Researcher: This site asks a binder to cover greasy side chains while satisfying the charged and polar groups scattered among them, across helices, strands and a loop. The target is a DUF4937 domain-containing protein from Pontibacillus, possibly just one domain of it, and the binder is a nanobody.

The target sequence is: MILKRIKCHVPVNLKESFQEAQTYWSDLSEMDGFSGQFGGWDSSDLETAYIFSFWEDLSSYQKFMRNMHDRFVQNNGQERTYDGIWVTLYHRESPLVIPPFAQLETCSISHKSDLESRYVFSSINNKSHTISLAFDTTPISGEVSIQLEKSWNVERL

The starting nanobody is: QVQLVESGGGLVQAGGSLRLSCAASGFTFSTSLMWWYRQAPGKEREWVAAIGGDADLKWYADSVKGRFTISRDNAKNTVYLQMNSLKPEDTAVYYCNVFLYDSRGQYQEYWGQGTQVTVSA

Predicted starting complex, target first:
């Protein structure tokens, strides 16, 4: 399973445009190997957005990126809605069952792999770097807490 | 400027071996996912193998799994494809590839010129 983490810096005057552009990804639900997408705003830094996209395997992700991704971004003007973007790919050998995104209110991010009851992935570029996701939990000190935007949800069909 | 240069192609008999190299420049190689693709005459380009940055993570197409090995040398900015037990069906132009996000979030695809591999029966 591949996890794509997208971090964007969104100046205050662009937040409404970013919010609207992020709602135009629903056709992802039809892409082969797509497993879901959600995101929201960092609760402690309201100019930072996070998006998480899940793919069954690397080949399905790459096929989407080559054939379709830039069409989505260009058609909705997404690239004009932020002034910084950072993309990191993570992987996990075993598939995960994540609760339906509509039921989720928050996502906590940690880079510590020793946390129990978390969804853990390793960076494809540095296997010692991990990301751990937890939903609807009280954030631990040093964690990023994301207030999820339900309008950004894209479920697997 | 991103540049990818493949080498090591040639003519080989079925059951033989070749090692392809791809020299990379103009981007941060050590943290980039690197790909090998191939294209046979009259067919679409298909992925063959991928390797993570400094992670020892490797992915293979089913058609080459157990016969091909991808590797990298970050000190030389080079990715390799060791091809063993070659079959006539492996005859193709082999391409090195990288995908990078630019500063605007556009997905930029870069290809080498390719190296010909011909496997005779």
């Amino acid at each position: 399973m591949i996890l794509k983490r997208i971090k964007c810096h969104v100046p205050v005057n662009l937040k409404e445009s970013f919010q609207e552009a992020q709602t135009y990804w629903s056709d992802l639900s039809e892409m082969d190997g797509f497993s879901g997408q959600f995101g929201g705003w960092d609760s402690s830094d309201l100019e930072t957005a996070y998006i998480f996209s899940f793919w069954e395997d690397l080949s399905s992700y790459q096929k989407f990126m080559r054939n379709m991704h830039d069409r989505f971004v260009q058609n909705n003007g997404q690239e004009r809605t932020y002034d910084g973007i950072w993309v990191t790919l993570y992987h996990r050998e075993s598939p995960l069952v994540i609760p339906p995104f509509a039921q989720l209110e928050t996502c906590s991010i940690s880079h510590k792999s020793d946390l129990e009851s978390r969804y853990v992935f390793s960076s494809i570029n540095n296997k010692s770097h991990t990301i751990s996701l937890a939903f609807d939990t009280t954030p631990i000190s040093g964690e990023v807490s994301i207030q999820l935007e339900k309008s950004w949800n894209v479920e697997r069909l | 400027q991103v540049q990818l240069v493949e080498s090591g192609g040639g003519l080989v008999q079925a059951g033989g071996s070749l090692r392809l190299s791809c020299a990379a420049s103009g981007f941060t190689f050590s943290t980039s996912l690197m790909w090998w693709y191939r294209q046979a005459p009259g067919k679409e380009r298909e992925w063959v193998a991928a390797i993570g940055g400094d992670a020892d993570l490797k992915w293979y197409a089913d058609s080459v799994k157990g016969r091909f090995t991808i590797s990298r040398d970050n000190a030389k900015n080079t990715v390799y494809l060791q091809m063993n037990s070659l079959k006539p069906e492996d005859t193709a132009v082999y391409y090195c590839n990288v995908f990078l996000y630019d500063s605007r979030g556009q997905y930029q695809e870069y290809w080498g010129q390719g190296t010909q591999v011909t496997v005779s029966a």

Modeller: Every structure and binding effect here comes from prediction, not measurement. Residues are numbered sequentially along each chain, not by an antibody scheme.

Researcher: Explain briefly how Ser32Asn, in CDR1, affects binding.

Modeller: It is predicted to boost binding, and becomes the best design so far. Both serine and asparagine only graze the target's Asn125, so the contacts don't explain the gain.

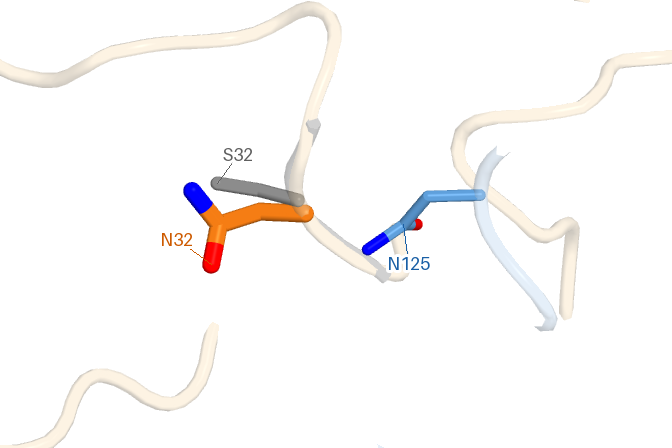
Ser32Asn beside target Asn125, with the old side chain gray, the new one orange and target residues blue. These views use one predicted model apiece and draw its polar contacts as dashes; a bond that most other predictions lack is treated as absent in the text.

Researcher: How does Leu33Lys + Gly53Ala + Asp54Arg + Phe99Trp, spanning all three CDRs, compare with the best design so far?

Modeller: Its predicted affinity falls far short, and no reliable binding position emerges. Our Leu33 normally covers target Leu58 and Ile124, Gly53 and Asp54 hydrogen-bond to the target's 124–127 loop, and Phe99 lies against its Gln62 and Arg66. Charge in a greasy patch is a plausible problem, but no single change can be blamed.

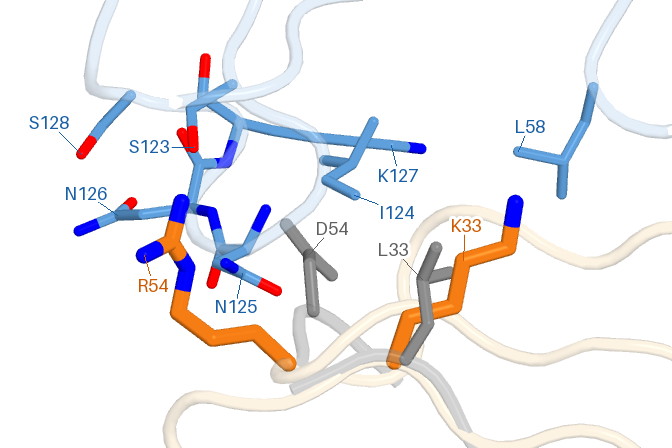
Asp54Arg and Leu33Lys, laid onto the earlier design's pose, near target Leu58, Ile124, Asn125 and Lys127.

Researcher: Suppose Tyr101Leu were present in CDR3. Would this be a poorer binder?

Modeller: Yes, a poorer one by prediction. The tyrosine hydrogen-bonds to target Lys4 and Tyr61 and rests against Met65 and Val87. Leucine keeps only Val87, and our Tyr107 loses hydrogen bonds too. The spot seems to suit a long ring with a polar tip.

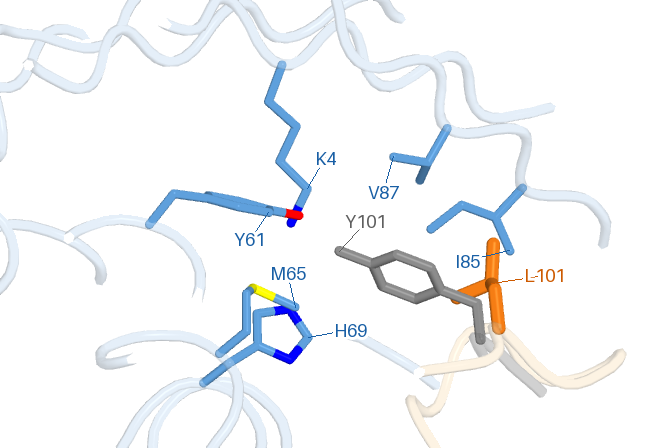
Tyr101Leu among target Lys4, Tyr61, Met65 and Val87.

Researcher: Say whether Asp54Gly, in CDR2, raises binding.

Modeller: It doesn't; it lowers predicted binding. Glycine keeps the backbone pairing with target Asn125, but loses the pairing with Ile124 and the hydrogen bond to the Lys127 backbone. The aspartate probably helps fasten the two loops together.

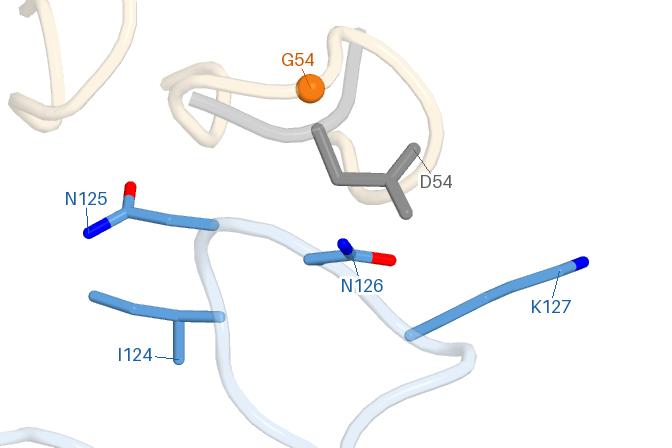
Asp54Gly beside target residues Ile124 to Lys127.

Researcher: Is Tyr101Asp harmful or helpful?

Modeller: Very harmful to modelled binding. Aspartate just brushes target Val87 and keeps none of the tyrosine's other contacts. It does worse than leucine, presumably because a short, charged side chain suits this partly hydrophobic surface even less.

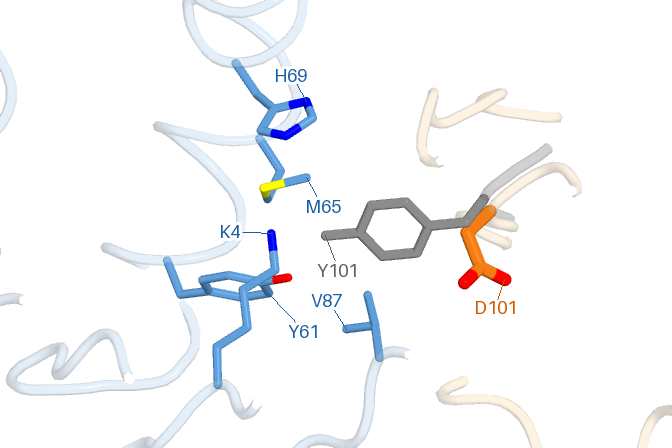
Tyr101Asp among target Lys4, Tyr61, Met65 and Val87.

Researcher: What does Ser103Tyr + Gly105Met + Gln106Arg + Tyr107Met, all in CDR3, do to binding?

Modeller: It is predicted to erode binding severely. Our Met105 gains contacts with target Tyr82 and Ile85, but Tyr103 and Arg106 find no lasting partner. Met107 keeps target Met65 while giving up the tyrosine's hydrogen bonds to Gln62 and Asp70. That loss may matter, though the effects can't be separated.

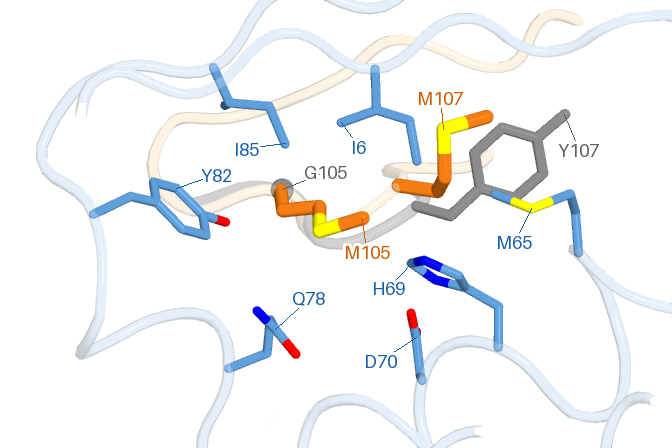
Tyr107Met and Gly105Met near target Met65, Asp70, Tyr82 and Ile85.

Researcher: How does Glu109Lys, in CDR3, compare in affinity?

Modeller: It falls far below the best design so far in prediction, with no dependable docking. The glutamate forms a salt bridge with target Arg66, so lysine likely turns attraction into repulsion.

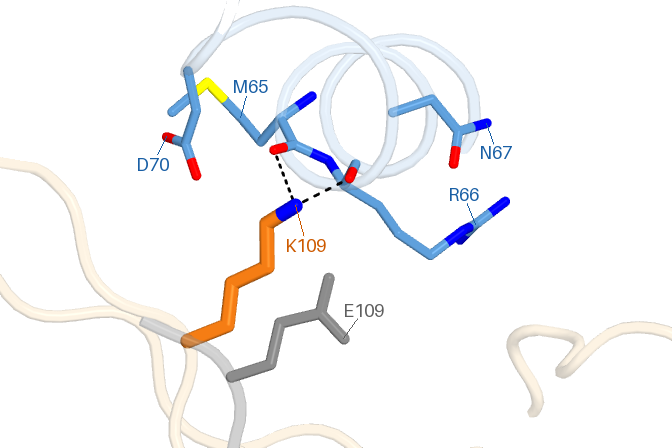
Glu109Lys near target Arg66 and Asp70.

Researcher: With Asn32Tyr + Asp54Trp + Arg104Thr + Gly105Phe, across the three CDRs, would binding be poorer?

Modeller: Yes, much poorer is the expectation, and the binder's placement becomes uncertain. Our Asp54 had gripped the target loop, Arg104's backbone had bonded to target Tyr82, and Asn32 and Gly105 had made only light contact. The new rings may crowd the interface, but none is tried alone.

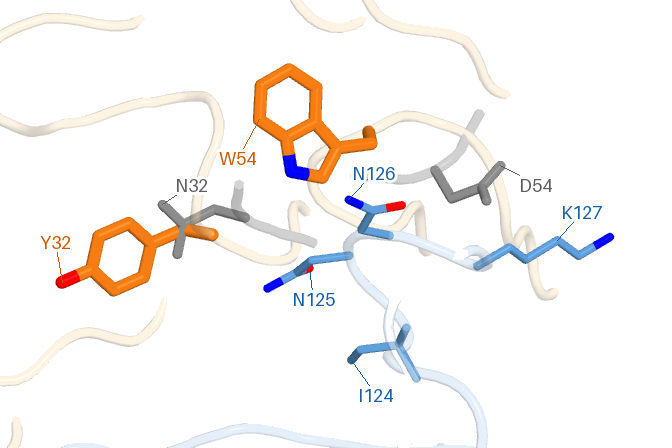
Asp54Trp and Asn32Tyr beside target residues Ile124 to Lys127.

Researcher: Does Thr31Asp + Asn32Ser + Leu100Val + Gln108Ser, in CDR1 and CDR3, raise binding?

Modeller: It doesn't; computed binding drops sharply. Our position 31 keeps its backbone hydrogen bond to target Asn125, position 32 still skims that residue, and 100 and 108 stay without regular contacts. Our Tyr107 loses its bond to target Asp70, while Tyr37 gains one to Arg66. The set undoes the earlier gain at 32, but the contacts hardly explain so large a fall.

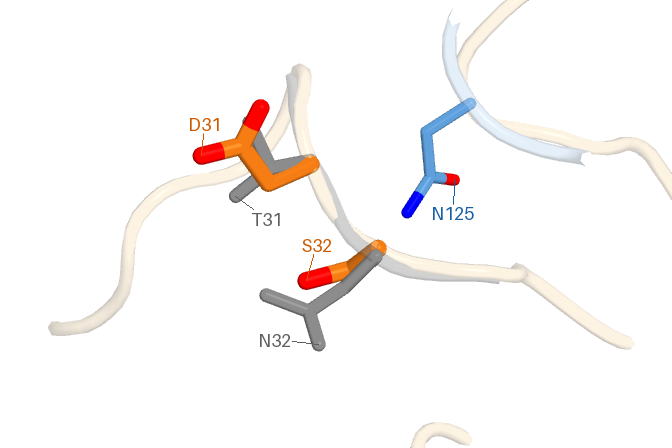
Thr31Asp and Asn32Ser beside target Asn125.

Researcher: Is Tyr107Arg, in CDR3, harmful or helpful?

Modeller: Very harmful, the prediction suggests, leaving no trustworthy bound arrangement. The tyrosine lies against target Gln62 and Met65 and hydrogen-bonds to Gln62. Arginine probably replaces that ring poorly, and it brings positive charge near target Arg66.

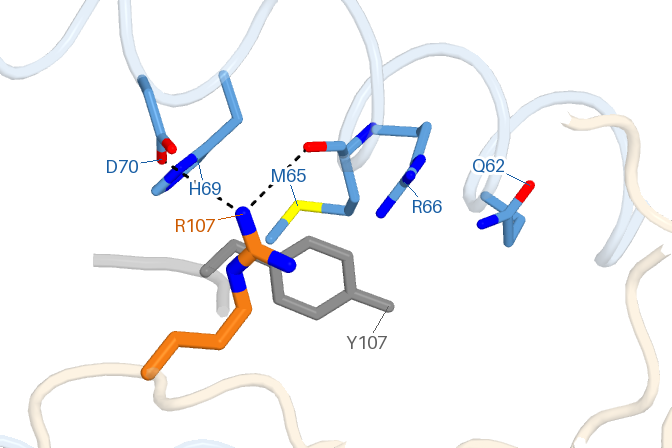
Tyr107Arg among target Gln62, Met65, Arg66 and Asp70.

Researcher: Explain the effect of Phe99Ser + Ser103Gln + Gly105Lys + Tyr107Phe, all in CDR3.

Modeller: It erodes predicted binding badly, and the complex can't be placed with confidence. It removes our ring at 99, which meets target Gln62 and Arg66, and the hydroxyl at 107, and it enlarges two residues near target Ile85. Any of these could contribute.

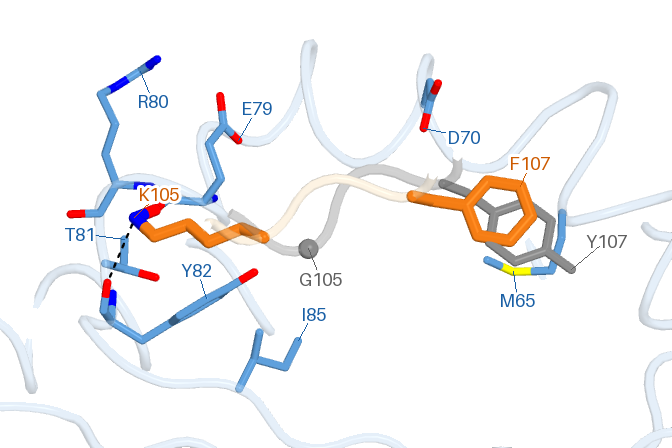
Tyr107Phe and Gly105Lys near target Met65, Asp70, Tyr82 and Ile85.

Researcher: How does Thr31Asp alone compare with the best design so far?

Modeller: It outperforms it in predicted affinity and is carried forward. Its backbone bond to target Asn125 persists while the neighbours shift: our Leu33 gains a backbone bond to Asn125, Asp56 settles against target Lys127, and Gly53 and Asp54 lose their pairing with Ile124. The benefit may therefore be indirect. The earlier set containing it presumably suffered from its other changes or their combination.

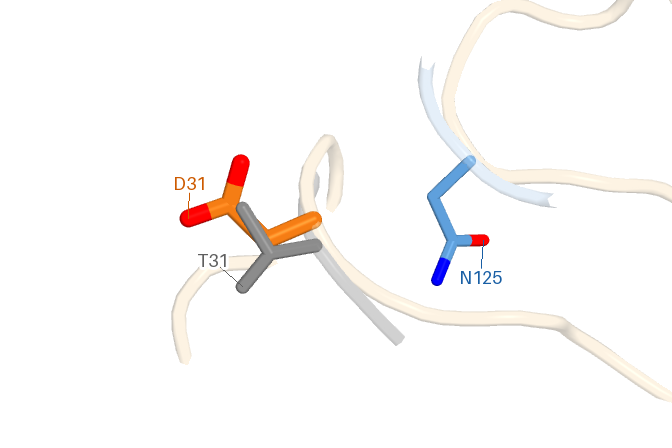
Thr31Asp beside target Asn125.

Researcher: Suppose Asp54Tyr were present. Would this be a poorer binder?

Modeller: Yes, it is modelled as poorer. Tyrosine keeps the contacts with target Asn125 and Asn126 but loses the hydrogen bond to the Lys127 backbone, and our Asp56 loses its salt bridge to that lysine. Glycine also lacks that hydrogen bond, which suggests the carboxylate matters more than bulk.

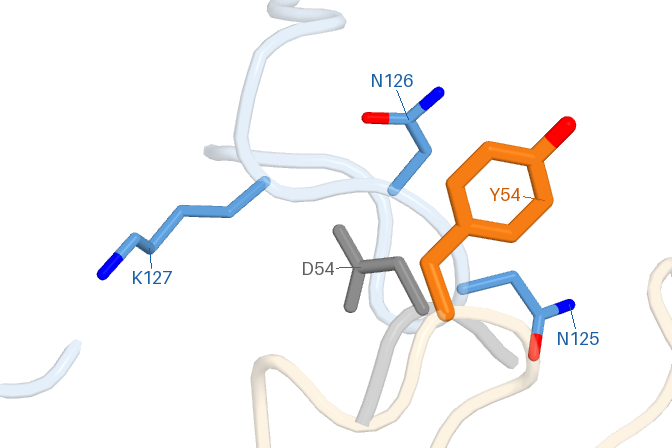
Asp54Tyr beside target Asn125, Asn126 and Lys127.

Researcher: Say whether Leu33Ala + Asp56Thr + Trp59Ala + Tyr107Leu, across the three CDRs, raises binding.

Modeller: It doesn't; it greatly lowers predicted binding. The alanines give up most of our cover over target Leu58 and Ile124, Thr56 loses the salt bridge to target Lys127, and Leu107 keeps Met65 but loses Gln62. Stripping hydrophobic contact is a likely cost, though its share is unknown.

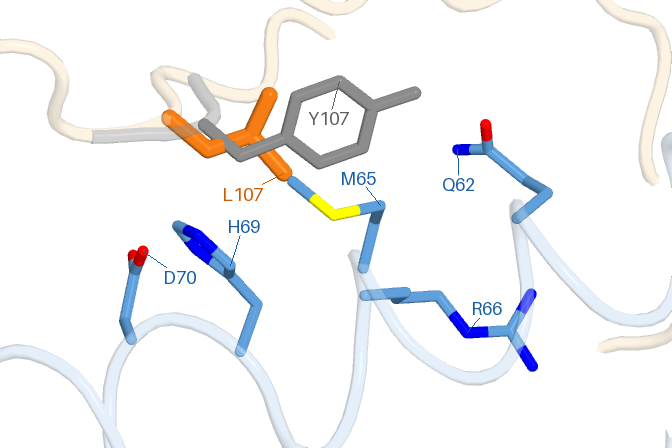
Tyr107Leu among target Gln62, Met65 and Arg66.

Researcher: With Asp31 now in place, is Tyr101Leu harmful or helpful?

Modeller: Harmful again, by prediction. Leucine retains target Val87 but loses Met65 and the hydrogen bond to Tyr61, and our Tyr107 again loses its bond to target Gln62. The two tyrosines appear to work together.

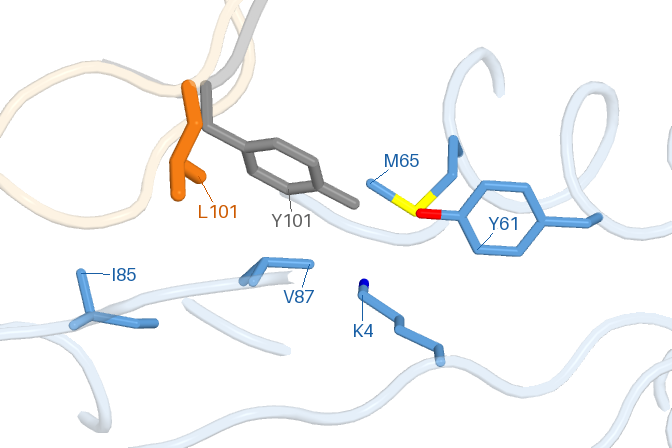
Tyr101Leu among target Tyr61, Met65 and Val87.

Researcher: How does Phe99Asp, in CDR3, affect binding?

Modeller: It leaves predicted binding about as it is, so phenylalanine stays. The ring's contact with target Gln62 and Arg66 gives way to a hydrogen bond and a salt bridge with the same residues. The polar bonds seem to make up for the lost packing.

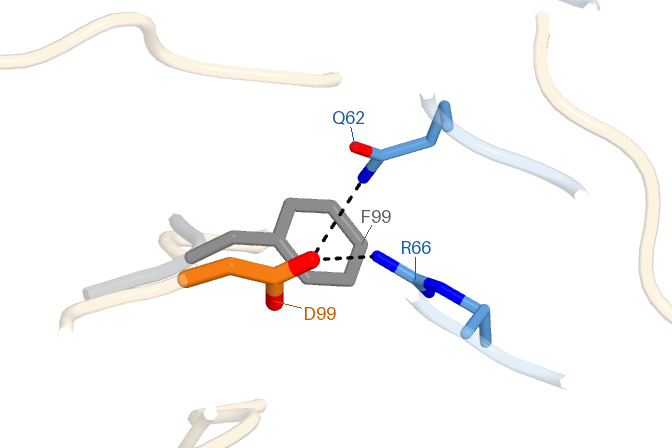
Phe99Asp beside target Gln62 and Arg66.

Researcher: How does Arg104Lys, in CDR3, compare in affinity?

Modeller: It closely matches the best design so far in prediction, and arginine stays. Both bond to target Tyr82 through their own backbone, which probably explains why the swap matters little.

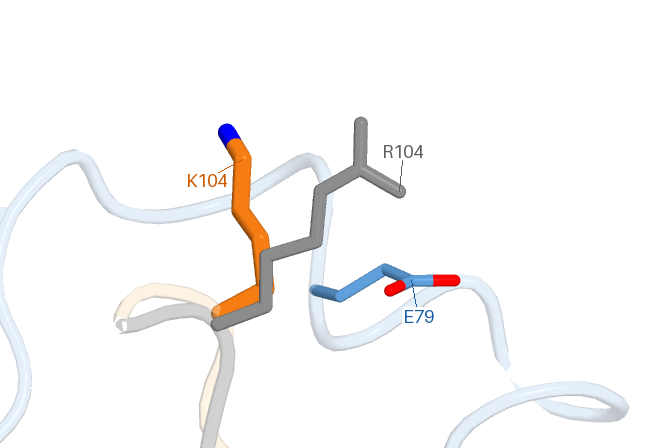
Arg104Lys near target Glu79.

Researcher: Suppose Leu33Ile + Ala55Gly + Asp56Ser + Gln106Arg were present, across the three CDRs. Would this be a poorer binder?

Modeller: No, a better one by prediction, and it is kept. Our Arg106 turns a hydrogen bond with target Glu79 into a salt bridge. Ile33 keeps target Ile124 and Asn125 but loses Leu58, Ser56 gives up the Lys127 salt bridge, and position 55 remains without a lasting contact. The new charge pair is an appealing explanation, but it isn't isolated, and Arg106 found no partner in the earlier CDR3 set.

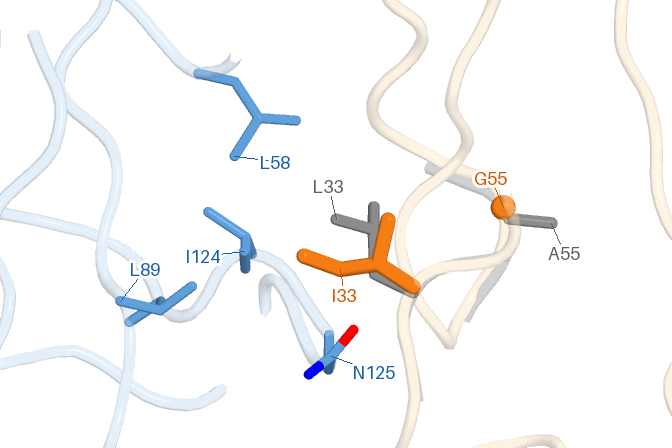
Leu33Ile and Ala55Gly near target Leu58, Ile124 and Asn125.

Researcher: Which design is best overall?

Modeller: That one, carrying Thr31Asp + Ser32Asn + Leu33Ile + Ala55Gly + Asp56Ser + Gln106Arg. It is predicted to bind far better than the start, with a confidently modelled interface.

Its sequence is: QVQLVESGGGLVQAGGSLRLSCAASGFTFSDNIMWWYRQAPGKEREWVAAIGGDGSLKWYADSVKGRFTISRDNAKNTVYLQMNSLKPEDTAVYYCNVFLYDSRGRYQEYWGQGTQVTVSA

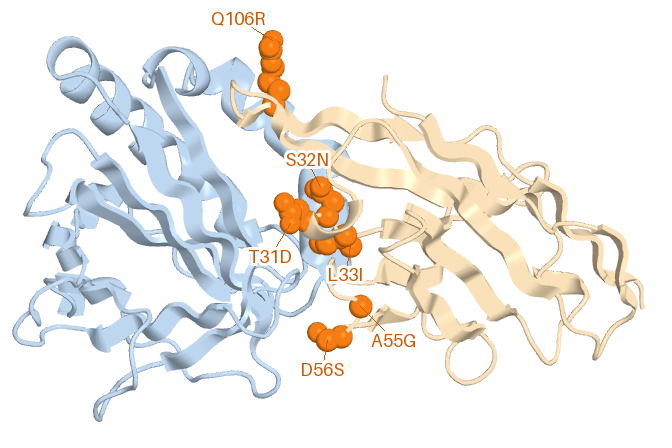
The whole final complex, with the target pale blue, the binder pale orange and side chains that differ from the start as orange spheres.

Researcher: What does this target want from a binder?

Modeller: Around the target's Tyr61, Gln62 and Met65, the predictions favor tyrosines at binder positions 101 and 107, offering both a ring and a hydroxyl. They favor Glu109 opposite target Arg66, with either phenylalanine or aspartate at 99. Along the target's 124–127 loop they favor backbone hydrogen bonds and our Asp54, helped by Asp31 and Asn32 for less clear reasons.

The best design also covers target Leu58 and Ile124 with its hydrophobic Ile33, Trp35, Leu57 and Trp59, and pairs Arg106 with target Glu79, though none of these is tested alone. Binder position 104 accepts arginine or lysine. The predictions argue against positive charge near target Arg66, shortening our Tyr101, replacing Asp54, and combinations that strip the hydrophobic cover.